# Substitutions in an antibody Fv against an ArsR family regulator

The target was an ArsR family transcriptional regulator from Bacteria candidate phyla.

Target sequence: MQSELKTFQRRAAIAGALAHPLRLRILDHLHRHGATCVCQLVAAFGCQQPVMSKHLLILKQHGLVDMWKEGLKTFYFLKTPCILKFFECADRAFESHKNSL

Starting Fv, with VH and VL each numbered sequentially: VH: QVQLVESGGGVVQPGRSLRLSCAASGFTFSDHFMHWVRQAPGKGLEWVALINKHGDVAYYADSVKGRFTISRDNSKNTVYLQVNTLRAEDTALYYCARALGEPRKPDDGPPDYWGQGTLVTVSS VL: QSVLTQPPSVSAAPGQMVTISCSGSSSIIRDSTVSWYQHLPGTAPKLLIYDDNKRPSGIPDRFSGSKSGTSVTLGITGLQTGDEADYYCGTRDHDKWSDVFGGGTKLTVL

All structures and binding effects described here were computed, and none was measured.

1. The first design, VH Y59Q, ranked far worse than the starting Fv. In CDR-H2, the tyrosine had formed a hydrogen bond with target H33. Glutamine can also form hydrogen bonds, but it is shorter and more flexible, so it may have lacked the reach of a hydroxyl held out on a rigid ring. The variant could not be placed reliably on the target, leaving its contacts unknown. The starting Fv remained the current lead.

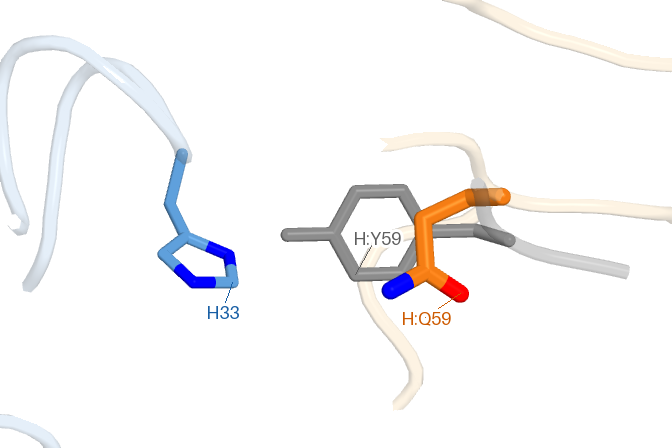
VH Y59Q beside target H33, with the old side chain in gray, the new one in orange and the target residue in blue. Dashes in these pictures mark polar contacts in a single prediction; the text counts only contacts that most of the models share.

2. With VL S32E, computed binding went down sharply. This CDR-L1 serine had only grazed target E70, and no dependable arrangement of the complex emerged with glutamate. A longer, negatively charged side chain next to an acidic target residue probably brought repulsion, crowding or both.

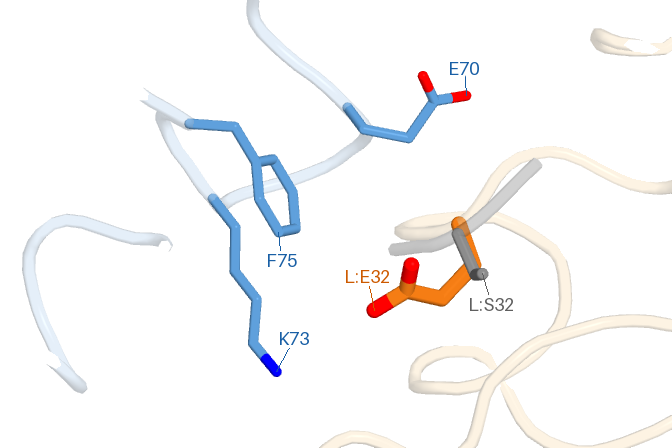
VL S32E laid onto the earlier design's pose, near target E70, K73 and F75.

3. VL D31E was predicted to bind far worse than the current lead. The aspartate, also in CDR-L1, had hydrogen-bonded to the backbone of target L72 and rested against target K73. Glutamate kept the charge but added a methylene group. Its position was uncertain, but a backbone partner has little freedom to adjust, so the extra length plausibly spoiled the hydrogen bond.

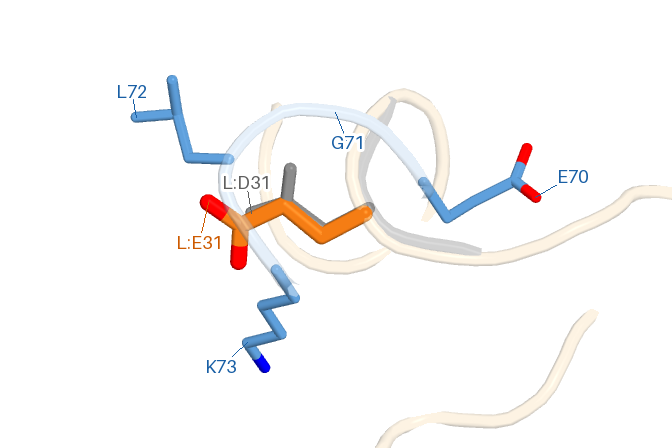
VL D31E overlaid on the earlier pose, with target E70, G71, L72 and K73.

4. The VL D52I design ranked better and became the current lead. In CDR-L2, the aspartate had held a negative charge close to target E70, whereas the neutral isoleucine made only glancing contact with that residue. Elsewhere, VH P106 lost its packing against target A35, as did VL R30 against target G71. With so little new packing, the gain most likely came from relieving the repulsion between two carboxylates.

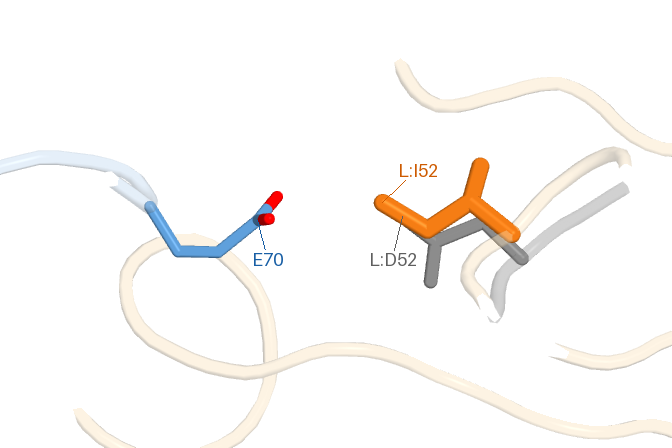
VL D52I next to target E70.

5. VL D31G, made on the new lead, ranked far worse. Glycine has no side chain to reproduce the aspartate's hydrogen bond to the target L72 backbone or its contact with target K73, and the binding mode was left unresolved. Since both lengthening and removing the side chain had been costly, the position seemed to depend on the particular reach of aspartate.

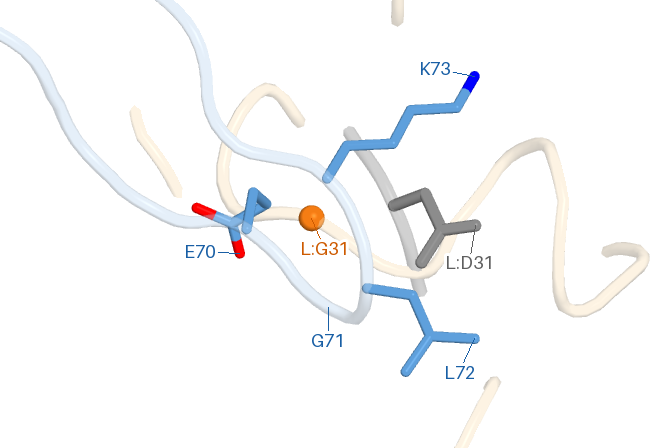
VL D31G superimposed on the earlier pose, alongside target E70, G71, L72 and K73.

6. Computed binding fell steeply with VL D95H. The CDR-L3 aspartate had formed a salt bridge with target K73. Histidine is bulkier and mostly neutral, so it could not offer the lysine a complementary charge. Loss of that attraction was a reasonable explanation, although the variant gave no trustworthy structure in which to check it.

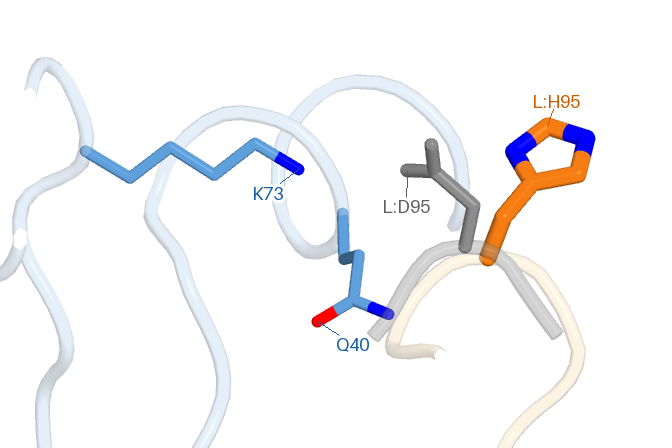
VL D95H with target Q40 and K73.

7. VH V57K was predicted to bind much worse than the current lead. The compact CDR-H2 valine had nestled against target R32 and H33. Where the lysine would sit remained unclear. Its long, flexible chain may have fitted poorly in the valine's place, and a positive charge beside target R32 could have added to the penalty.

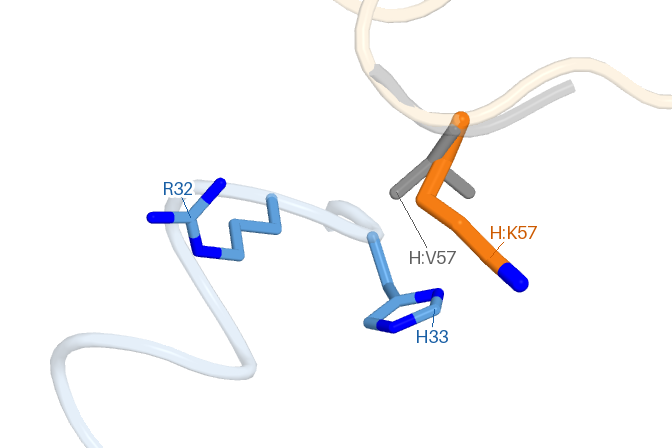
VH V57K beside target R32 and H33.

8. The design carrying VH P106I ranked far worse. In the current lead, this CDR-H3 proline lay against target W68 and F77, but the isoleucine variant had no well-defined placement. Proline both fits well against aromatic rings and restricts the backbone. Isoleucine preserved the hydrophobic character, which suggested that ring shape or loop conformation was what mattered.

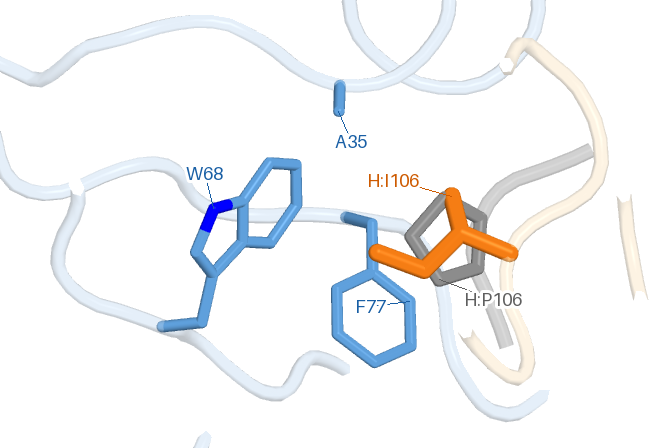
VH P106I among target A35, W68 and F77.

9. VH D56E sent computed binding down by a wide margin. The aspartate in CDR-H2 had made a salt bridge with target R32. Glutamate could in principle do the same, but the modelled complex was too uncertain to show whether it did. As at VL position 31, keeping the charge was not enough, perhaps because the longer chain put the carboxylate out of register with its partner.

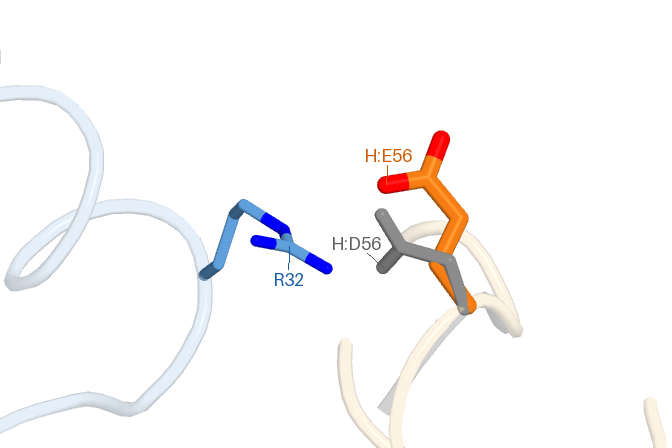
VH D56E laid onto the earlier pose, beside target R32.

10. With VH F33Y, the Fv was predicted to bind far worse. The CDR-H1 phenylalanine had leaned on target H33, and the tyrosine's contacts could not be assigned. The only chemical difference was a hydroxyl at the tip of the ring, which may have lacked room or been buried without a hydrogen-bonding partner.

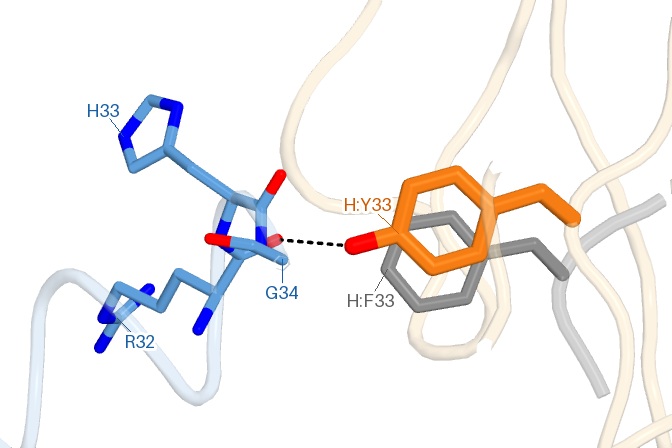
VH F33Y near target R32, H33 and G34.

11. VL D31E, now tested in the lead carrying VL D52I, again ranked far worse. The aspartate had retained its hydrogen bond to the target L72 backbone and its contact with target K73, while glutamate once more gave no convincing complex. Removing an acidic residue from CDR-L2 had evidently not made the longer side chain acceptable here.

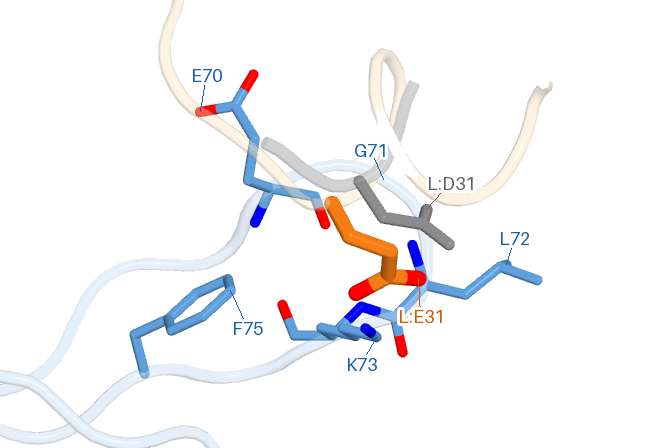
VL D31E overlaid on the earlier pose, with target E70, G71, L72, K73 and F75.

12. Computed binding went up with VL H94Y, which joined VL D52I in the current lead. Like the histidine, the CDR-L3 tyrosine made a backbone hydrogen bond to target Q40 and sat against target F75. Around it, VH F33 gained contact with target G34, VL T33 shifted from target E70 to W68, and VL W97 lost its packing against target Q40. The larger aromatic ring may have suited target F75 better, but the contacts did not single out a cause.

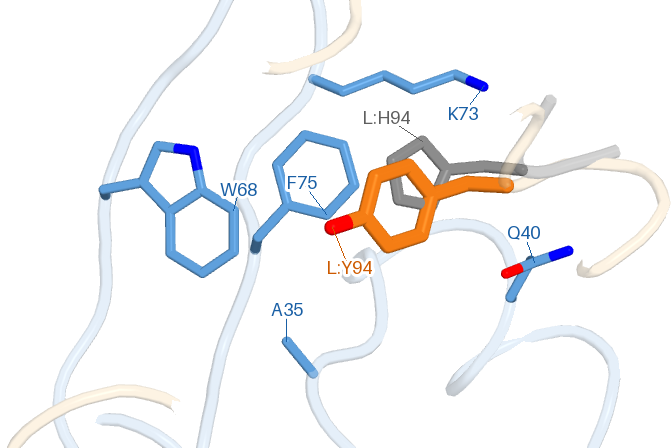
VL H94Y with target A35, Q40, W68, K73 and F75.

13. VH V57M ranked far worse than this updated lead. The valine's packing against target R32 and H33 gave way to a complex with no reliable geometry. Methionine is uncharged, so charge repulsion could not account for both substitutions tried here. It shares a long, unbranched chain with lysine, pointing to a preference for valine's short, branched shape.

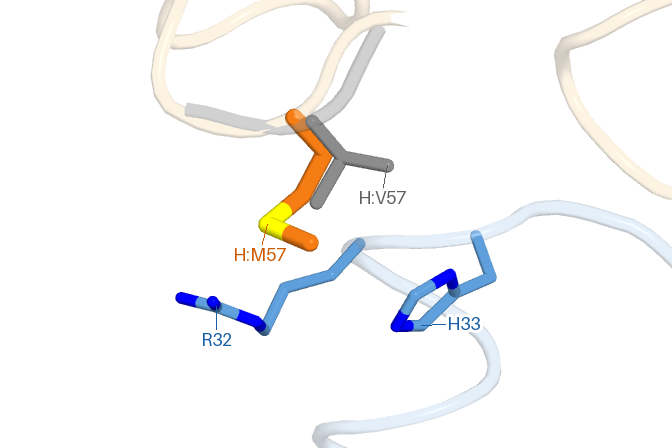
VH V57M superimposed on the earlier pose, next to target R32 and H33.

14. VH V57K, repeated with both VL substitutions present, was again predicted to bind much worse. Valine had still been in contact with target R32 and H33, and the lysine variant again could not be positioned with confidence. The apparent need for a compact side chain had therefore survived the change in CDR-L3.

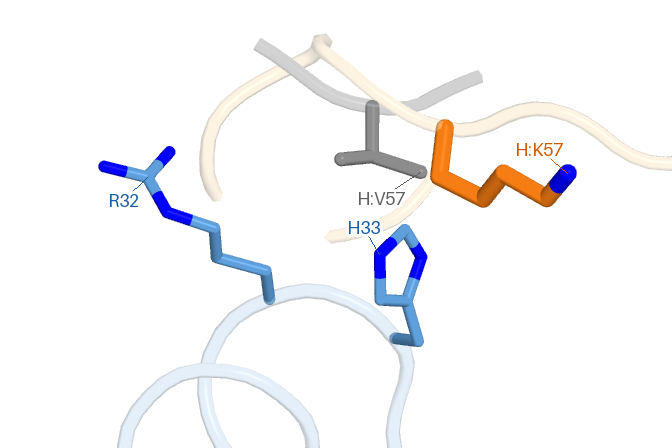
VH V57K with target R32 and H33.

15. The VH E102T design was predicted to bind better and became the current lead. Neither glutamate nor threonine at this CDR-H3 position touched the target consistently. However, nearby VH R104 gave up its contact with the like-charged target K79. It instead formed a salt bridge with target E70, lay against target W68 and made a backbone hydrogen bond to that tryptophan. Meanwhile, VH F33 lost its contact with target G34. The benefit appeared indirect: removing the glutamate may have reshaped the loop or freed the arginine to find more suitable partners.

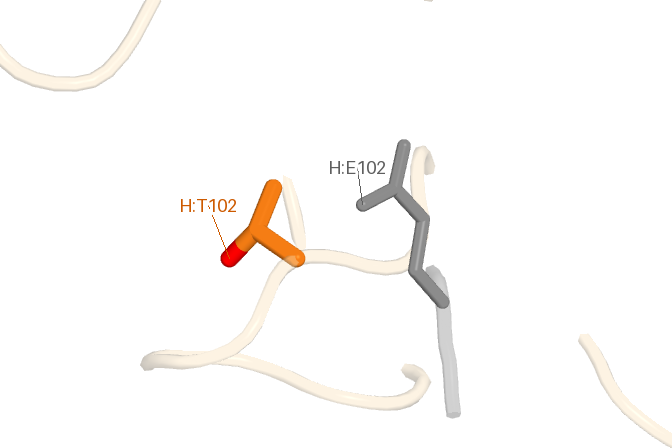
VH E102T with the old binder laid onto the new pose and no target residue close enough to be drawn.

The best design overall combined VH E102T with VL D52I/H94Y. It ranked far better than the starting Fv, and its interface was predicted with moderate confidence.

Final sequence: VH: QVQLVESGGGVVQPGRSLRLSCAASGFTFSDHFMHWVRQAPGKGLEWVALINKHGDVAYYADSVKGRFTISRDNSKNTVYLQVNTLRAEDTALYYCARALGTPRKPDDGPPDYWGQGTLVTVSS VL: QSVLTQPPSVSAAPGQMVTISCSGSSSIIRDSTVSWYQHLPGTAPKLLIYDINKRPSGIPDRFSGSKSGTSVTLGITGLQTGDEADYYCGTRDYDKWSDVFGGGTKLTVL

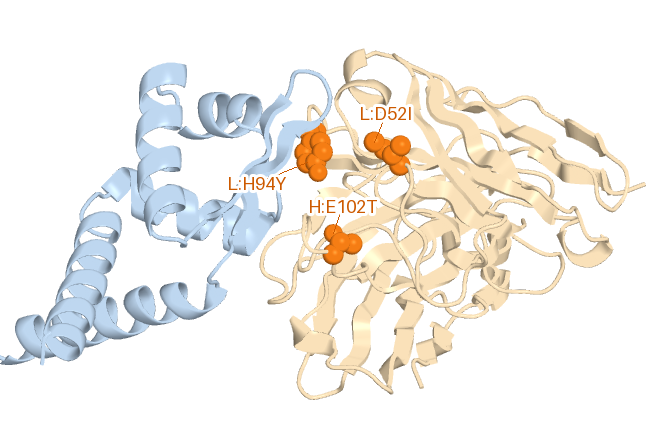
The whole final complex, with the target in pale blue, the binder in pale orange and the side chains from VH E102T and VL D52I/H94Y as orange spheres.

Taken together, the predictions favored a closely fitted set of side chains around target H31, R32 and H33. VH H54 engaged target H31, while VH N52 bonded to the backbone of target R32 and the short, acidic VH D56 paired with its charge. Target H33 was met by a compact valine at VH 57, a hydrogen-bonding tyrosine at VH 59 and the rings of VH F33 and VL W97. The target's aromatic residues also suited ring-shaped partners, with VH P106 on target F77 and VL Y94 on target F75. CDR-H3 added further support through VH K105 on target W68 and VH D108 at target G34 and A35.

Around target E70, the predictions favored positive partners, VH R104 and VL K67, with neutral residues at VL 32 and VL 52. Threonine at VH 102 seemed to help by letting the arginine reach this site. The adjoining target loop was held through its backbone by VL R30 and an aspartate at VL 31. Aspartate was also preferred to histidine at VL 95, although its salt bridge with target K73 was not among the final contacts. The changes to avoid, by these predictions, were placing like charges near target E70 or R32, removing side chains that made hydrogen bonds, replacing the CDR-H3 proline at VH 106, and enlarging VH F33, VH D56, VH V57 or VL D31, even conservatively.